Side-chain substitutions in a minibinder against a bacterial ribosomal-protein-alanine N-acetyltransferase

The starting design was a 67-residue minibinder with three helices, set against a bacterial ribosomal-protein-alanine N-acetyltransferase. All structures and binding effects described here were predicted by a model, and none is an experimental result.

Target sequence: MNIQIETERLILKNYNEEDLQNICSLKSEPLVWKFSTKVATAKIEDAEIALSRILKNYSENKCDFQGLFLKSTGEYIGEAGILSFNKDNNRVVLGYNLLPKYWGNNYTTEITKALIKYLFEIEKVERIEALVGSGNEASKRVLEKSGFIQEGLLRSFAYINNKFVNVYYYGIIKDDYFDLGINYSVS

Starting binder: SKVMTMGELGEKLYANRGMSLEELIQIVLDSFEARKEAYGDDEDDDDDVYYEMFIEEAKEIKEEADQ

This is the structural model for those sequences.
């Protein structure tokens, strides 16, 4: 499932073969992966593996990350996307990773709200989910500002930095979006 | 002068990991004061959250460097 989403400042679009260095730069940023099961890597081969997987998923109409770009300059700022789509239960998982250079500009919240709008209004999903590693307060703030509700703490859920850590489980459902006016006019 | 990006702040803390913890914390304070001066008190930019994150990052960098 390939989507192109445009916001006030951003465009989310499929990666292509020209994005190898963009993916490599993102993977090399330790701050991006601090609260992730993944670790930072500067190896171009790891970016090649990731890009190959992503392009294969696109060719099979499967979800994966897409590249996120500034409209004004064309600069790559990170990635976002639908990470899984459970069609039987009409439920999706979303994710994002932005380069630290672009943090503090509300870009992550902007694209998250646009993805929510697309998923509820166009794909007509029932539920959108996201998982946040313990200590990642910036990501919790993005999800809460986007209308997600913290639904639980999954104890010892992930292995990160040589220890088992808790993970927060966030969800937003169709009724939250349509009935409570979480529908954002700015997109 | 130009406000550091949060990427540049992270790189600066690591490059200066031989400094005292107080000096690393001062780098963080100066960065966020410069952001406030340049962009004002915009609660939507979440600077309070990023400030705390970089204070913790400075402590972690110093602990690792001292080991």
């Amino acid at each position: 499932m390939n989507i192109q989403i445009e916001t006030e400042r951003l465009i989310l679009k499929n990666y292509n073969e020209e994005d190898l260095q963009n993916i490599c730069s993102l993977k090399s940023e330790p701050l991006v992966w601090k609260f992730s099961t993944k670790v930072a890597t500067a190896k171009i081969e790891d970016a090649e593996i990731a890009l190959s997987r992503i392009l294969k998923n696109y060719s099979e109409n499967k979800c994966d990350f897409q590249g996120l770009f500034l409209k004004s300059t064309g600069e790559y700022i990170g990635e976002a996307g639908i990470l899984s789509f459970n069609k039987d239960n009409n439920r999706v998982v979303l994710g994002y990773n932005l380069l630290p250079k672009y943090w503090g500009n509300n870009y992550t919240t902007e694209i998250t709200k646009a993805l929510i709008k697309y998923l509820f209004e166009i794909e007509k999903v029932e539920r959108i989910e996201a998982l946040v590693g313990s200590g990642n307060e910036a990501s919790k703030r993005v999800l809460e500002k986007s209308g997600f509700i913290q639904e639980g703490l999954l104890r010892s859920f992930a292995y990160i930095n040589n220890k088992f850590v808790n993970v927060y489980y966030y969800g937003i459902i169709k009724d939250d979006y349509f009935d409570l006016g979480i529908n954002y006019s700015v997109s | 002068s130009k406000v550091m990006t949060m990427g540049e702040l992270g790189e600066k803390l690591y490059a200066n990991r031989g400094m005292s913890l107080e000096e690393l914390i001062q780098i963080v304070l100066d960065s966020f004061e410069a952001r406030k001066e340049a962009y004002g008190d915009d609660e939507d930019d979440d600077d309070d959250v990023y400030y705390e994150m970089f204070i913790e990052e400075a402590k972690e960098i110093k602990e690792e460097a001292d080991q």

Helix 3 of the binder supplied most of the interface. Near its start, Val49 lay against target Glu137, Ala138 and Arg141, and Tyr50 against target Trp103, Gly104 and Ala138. Further along, Met53 touched target Trp103, Phe54 and Glu57 touched target Leu31, and both Glu57 and Glu60 formed salt bridges with target Lys34.

An acidic stretch led into that helix. Binder Asp46 paired with target Arg141 and Lys145, binder Asp48 paired with the same arginine, and binder Asp44 made backbone hydrogen bonds to target Asn106 and Lys145. Elsewhere on the binder, Thr5 rested on target Lys101, Met6 rested on target Trp103, and Arg35 hydrogen-bonded to the backbone of target Gly104.

Each trial made one substitution in the best design so far, called the reference, and was judged against it.

Trial 1. The modelled interface after T5N was plausibly more stable, and this variant became the reference. Binder position 5 lies in the loop before helix 1, and asparagine leaned on target Lys101 just as threonine had. The contacts therefore did not explain the gain, although asparagine may suit the local backbone better than a beta-branched residue does.

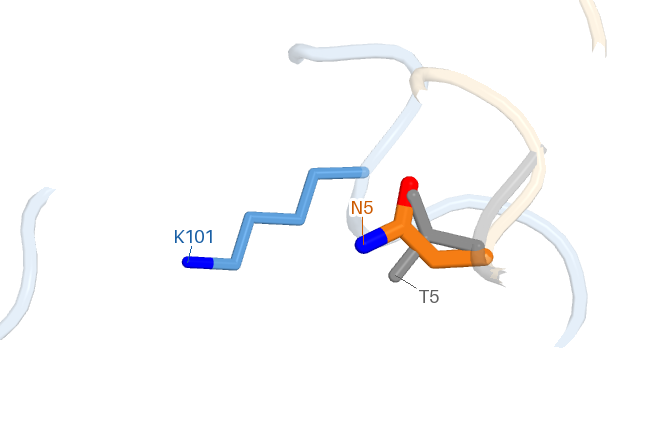
T5N beside target Lys101, with the old side chain in gray, the new one in orange and the target residue in blue. The close-ups each come from a single predicted structure, whose polar contacts are dashed; a bond that most other predictions lack is treated as absent in the text.

Trial 2. Per the model, binding after Y50A moved sharply downward, and the tyrosine was kept. Its ring had reached from helix 3 across target Trp103, Gly104 and Ala138, linking a target loop to a target helix. With alanine, the binder could not be placed reliably. A methyl group probably left too much of that surface uncovered.

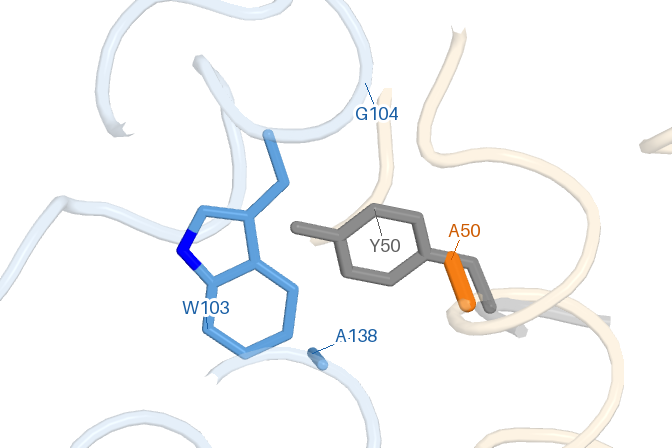
Y50A with target Trp103, Gly104 and Ala138.

Trial 3. The thing to know about N5Q is that it greatly weakened the predicted interaction, so Asn5 stayed. Asparagine had touched target Lys101, whereas the glutamine variant gave no trustworthy arrangement of the complex. Both side chains end in an amide, which suggests that the extra methylene was the problem.

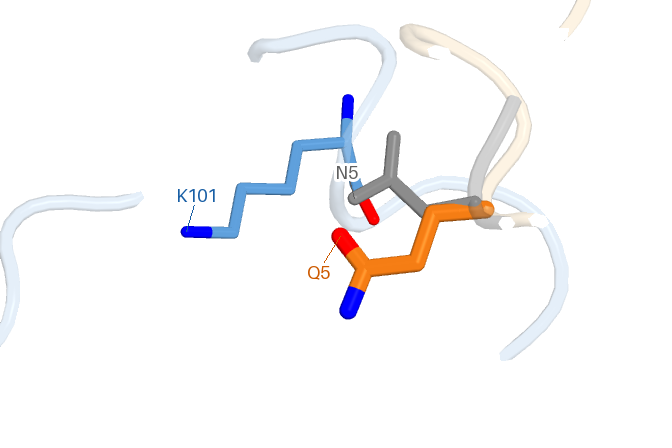
N5Q with target Lys101.

Trial 4. After G10I, the computed interface was about as stable as before, and the substitution was not retained. Gly10 in binder helix 1 had only grazed target Leu31. Isoleucine made a fuller hydrophobic contact there, while binder Asp46 stopped packing against target Lys145. The changes may have offset each other, or the added contact may have been worth little.

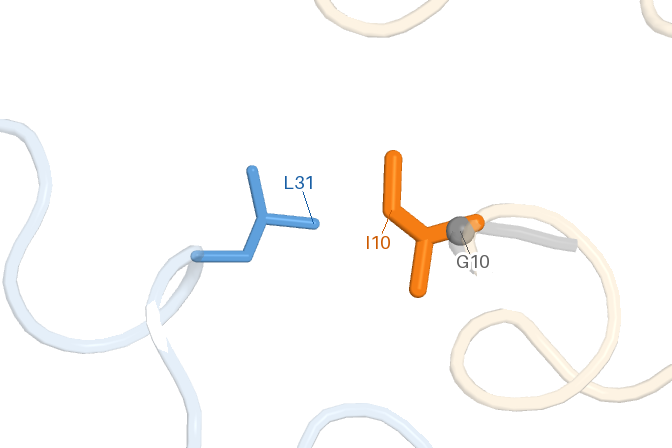
G10I with target Leu31.

Trial 5. Predicted binding after N5E fell far below that of the reference, which stayed as it was. Where asparagine had sat against target Lys101, glutamate left the binder without a dependable placement. An acid near a lysine looks attractive on paper, but glutamate is as long as glutamine, and their shared result pointed to length as the likely difficulty.

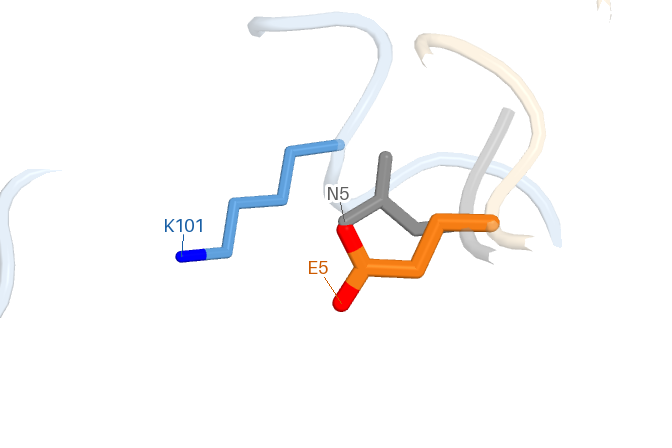
N5E with target Lys101.

Trial 6. D48W was predicted to weaken the interaction severely and was dropped. Binder Asp48 had formed a salt bridge with target Arg141, while tryptophan found no lasting partner. Binder Asp46 also stopped packing against that arginine, and the backbone hydrogen bond of binder Asp44 switched from target Lys145 to Arg141. A new contact between binder Met53 and target Phe35 apparently could not repay the lost charge pair and the disturbed loop.

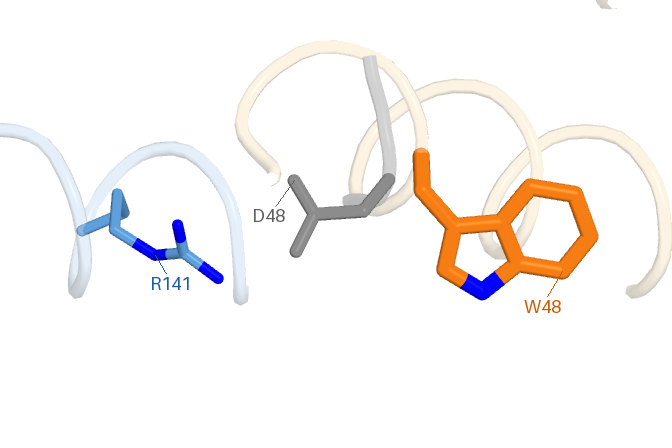
D48W with target Arg141.

Trial 7. The interface after V49Y was plausibly less stable in the model, so valine remained. Tyrosine touched the same target residues, Glu137, Ala138 and Arg141, and binder Met53 picked up target Phe35. However, target Arg141 lost its salt bridge to binder Asp48 and its packing with binder Asp46, and binder Asp44 lost its backbone bond to target Lys145. The large ring probably crowded its acidic neighbours away from their partners.

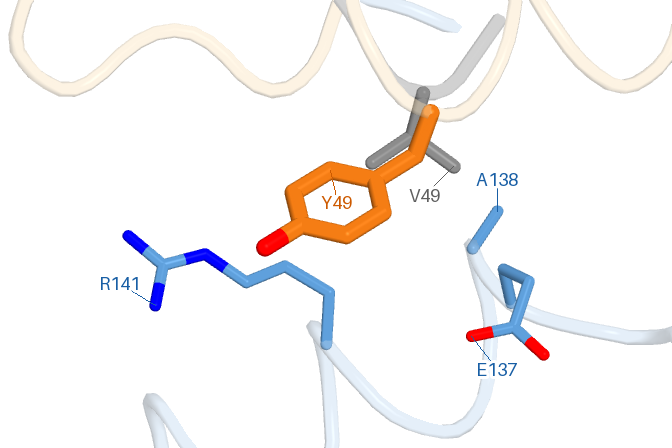
V49Y with target Glu137, Ala138 and Arg141.

Trial 8. According to the model, binding after V49Q dropped steeply, and the reference was unchanged. Glutamine kept valine's contacts with target Glu137 and Ala138 but not with Arg141, which also lost its salt bridge to binder Asp48. Packing of binder Asp46 against target Lys145 and of binder Tyr50 against target Gly104 disappeared, although binder Met53 gained target Lys34 and Phe35. Taken with the tyrosine result, this suggested that a compact side chain at 49 leaves room for the adjacent salt bridge.

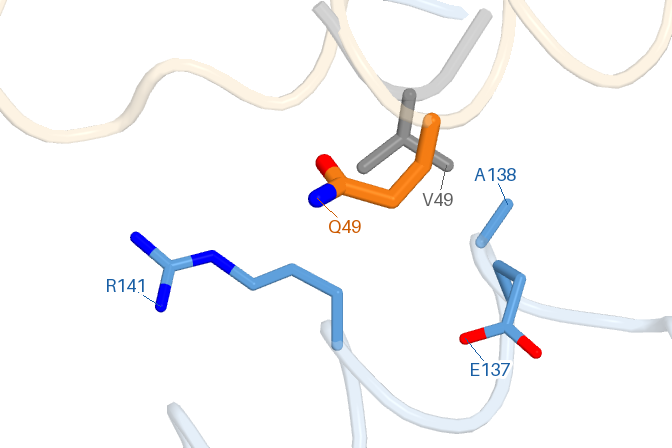
V49Q with target Glu137, Ala138 and Arg141.

Trial 9. The main point about E57V is that it strengthened the predicted interaction, and it joined T5N in the reference. This helix 3 glutamate had touched target Leu31 and paired with target Lys34. Valine packed against both, and binder Glu60 still supplied a salt bridge to the lysine. Binder Met53 gained target Lys34 and Phe35, while binder Asp46 and Tyr50 lost their packing with target Lys145 and Gly104, respectively. The leucine and the lysine's hydrocarbon stem probably offer a surface better suited to a nonpolar residue.

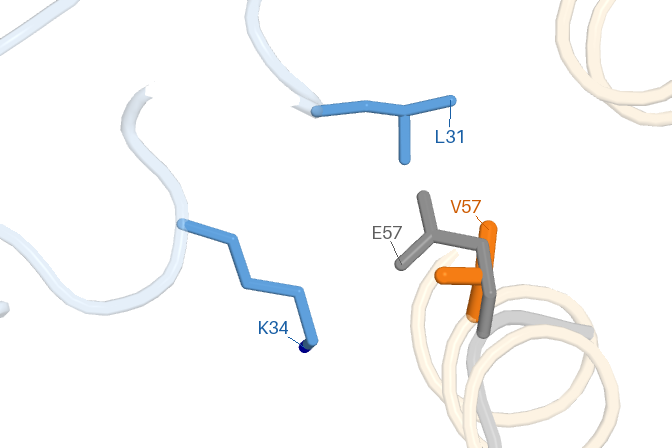
E57V with target Leu31 and Lys34.

Trial 10. The interface after F54P was expected to be far less stable, and phenylalanine was retained. Binder Phe54 had rested on target Leu31, but the proline variant could not be positioned with confidence. Proline within helix 3 removes a backbone hydrogen bond and tends to introduce a kink. Both helix distortion and loss of the ring could have contributed, and this trial did not separate them.

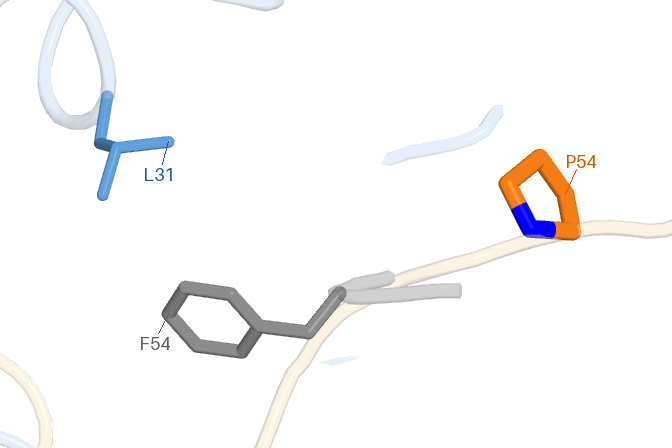
F54P with target Leu31, the variant being overlaid on the earlier design's pose.

Trial 11. Computed binding after R35M moved a long way downward, so arginine stayed. From binder helix 2, it had hydrogen-bonded to the backbone of target Gly104. Methionine has no side-chain donor and made no consistent target contact. Binder Asp44 also lost its backbone bond to target Lys145, binder Asp46 stopped packing against target Arg141, and binder Glu11 came close to the like-charged target Glu29. The arginine may thus have helped to orient the whole binder.

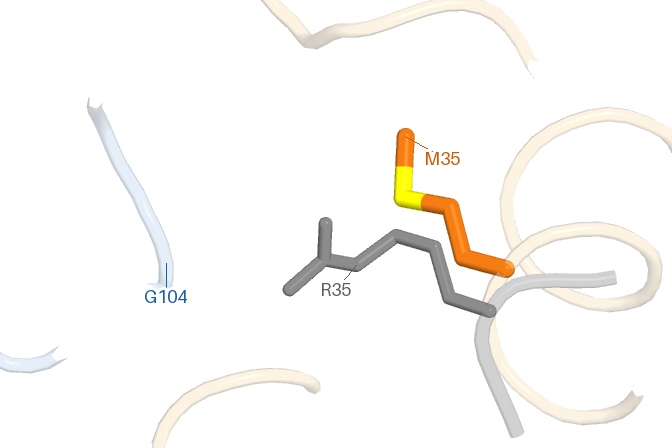
R35M with target Gly104.

Trial 12. N5D left the predicted interaction essentially alone, and the reference kept Asn5. Aspartate lay against target Lys101 as asparagine had. The two are nearly identical in shape, so the tie supported the idea that geometry mattered more than charge at this loop position.

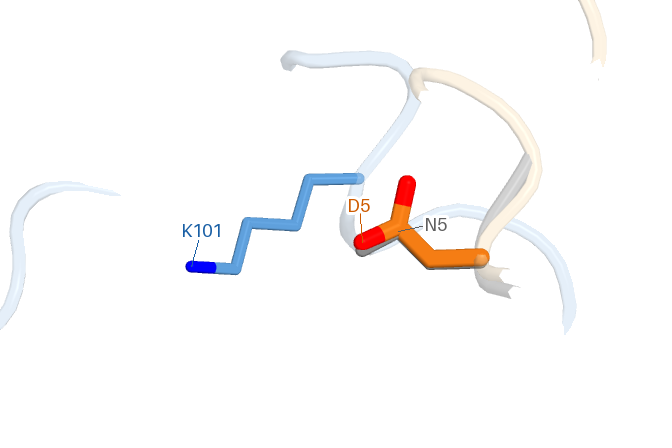
N5D with target Lys101.

Trial 13. The modelled interface after M53F was plausibly as stable as before, and methionine stayed. It had been touching target Lys34, Phe35 and Trp103 from helix 3, and phenylalanine added target Leu31 to these. Binder Gly7 gained a hydrogen bond between its backbone and that of target Pro100, while binder Asp46 lost its packing with target Arg141. The site seemed to accept either large hydrophobic residue, with no clear reward for the extra contact.

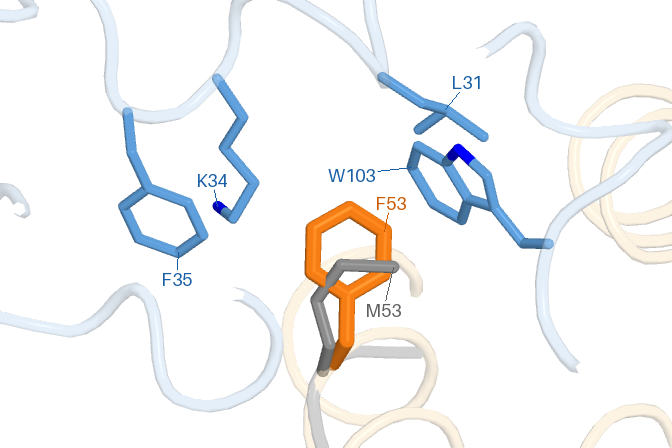
M53F with target Leu31, Lys34, Phe35 and Trp103.

Trial 14. Per the model, binding after D48V fell heavily, and the substitution was discarded. Valine gave up the salt bridge to target Arg141 and held no stable contact in its place. Binder Asp44 lost its backbone bond to target Lys145, and binder Val57 came away from target Leu31, although binder Arg35 and Asp46 gained packing with target Gly104 and Lys145, respectively. Since a small and a large hydrophobic residue had both fared badly at 48, the missing carboxylate was the likeliest cause.

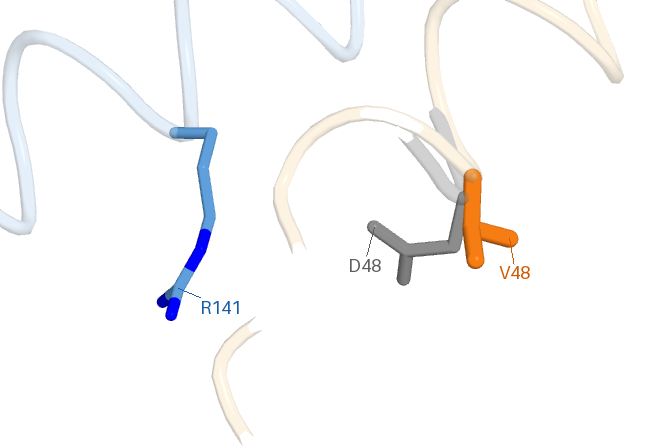
D48V with target Arg141.

Trial 15. The thing to know about N5T is that it weakened the computed interaction, so Asn5 was kept. The restored threonine still touched target Lys101, and binder Gly7 even gained a backbone hydrogen bond to target Pro100. The contacts did not account for the decline, but it agreed with trial 1, now with Val57 present in the binder.

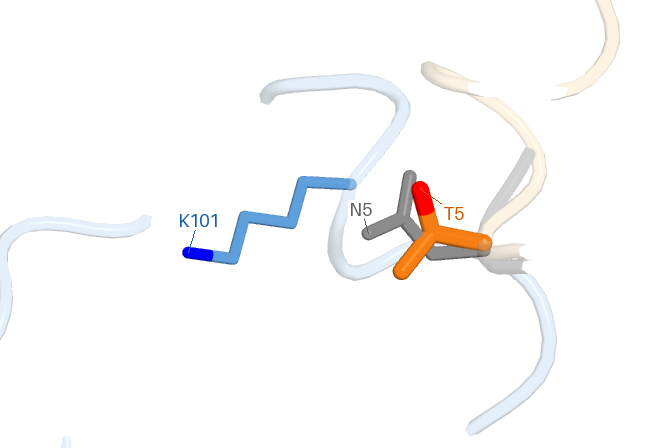
N5T with target Lys101.

Trial 16. The interface after D45L was predicted to be more stable, and this variant became the reference. Asp45, in the binder loop before helix 3, had only brushed target Arg141. Leucine settled against target Gly104 and Asn105 instead. Binder Gly7 gained the backbone bond to target Pro100, binder Asp46 and Tyr50 recovered their packing with target Lys145 and Gly104, and binder Met53 lost target Lys34. The gain probably came from trading a little-used charge for a side chain that could cover the target loop.

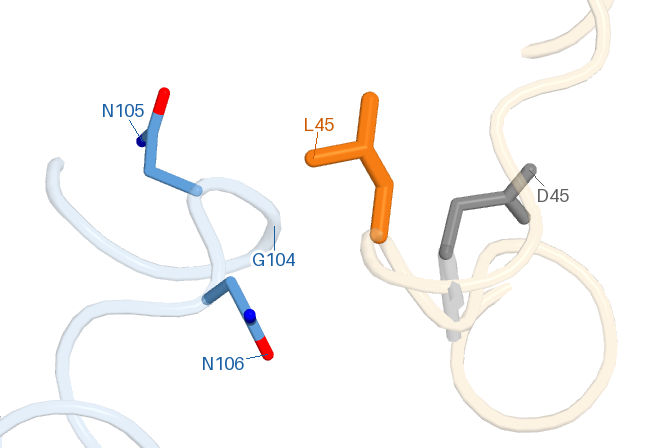
D45L with target Gly104, Asn105 and Asn106.

The best design overall was T5N+D45L+E57V. Its predicted binding ranked far above that of the start, and its interface was modelled with confidence.

Final binder: SKVMNMGELGEKLYANRGMSLEELIQIVLDSFEARKEAYGDDEDLDDDVYYEMFIEVAKEIKEEADQ

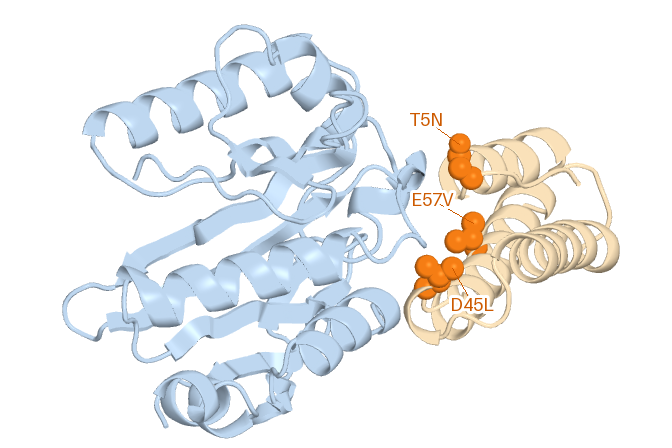
The whole final complex, with the target in pale blue, the binder in pale orange and the side chains that differ from the start as orange spheres.

For a binder to this site, the predictions favored good coverage of the target loop from Pro100 to Asn105. On the binder, that meant a large ring at Tyr50, a hydrogen-bond donor at Arg35 for the backbone of target Gly104, and leucine at 45. Binder Met6 and either methionine or phenylalanine at 53 covered target Trp103. At binder position 5, beside target Lys101, the short asparagine or aspartate did best, threonine did worse, and the longer glutamine and glutamate did far worse.

Opposite target Arg141 and Lys145, the predictions favored keeping binder Asp48, with a compact valine next to it at 49. Binder Asp44 and Asp46 also engaged this patch, though neither was substituted. Opposite target Leu31 and Lys34, they favored nonpolar binder residues, Phe54 and Val57, with the untested Glu60 providing the charge pair. The changes to avoid were shrinking Tyr50 to alanine, making Arg35 or Asp48 hydrophobic, lengthening the side chain at 5 or 49, and putting proline at 54 in helix 3.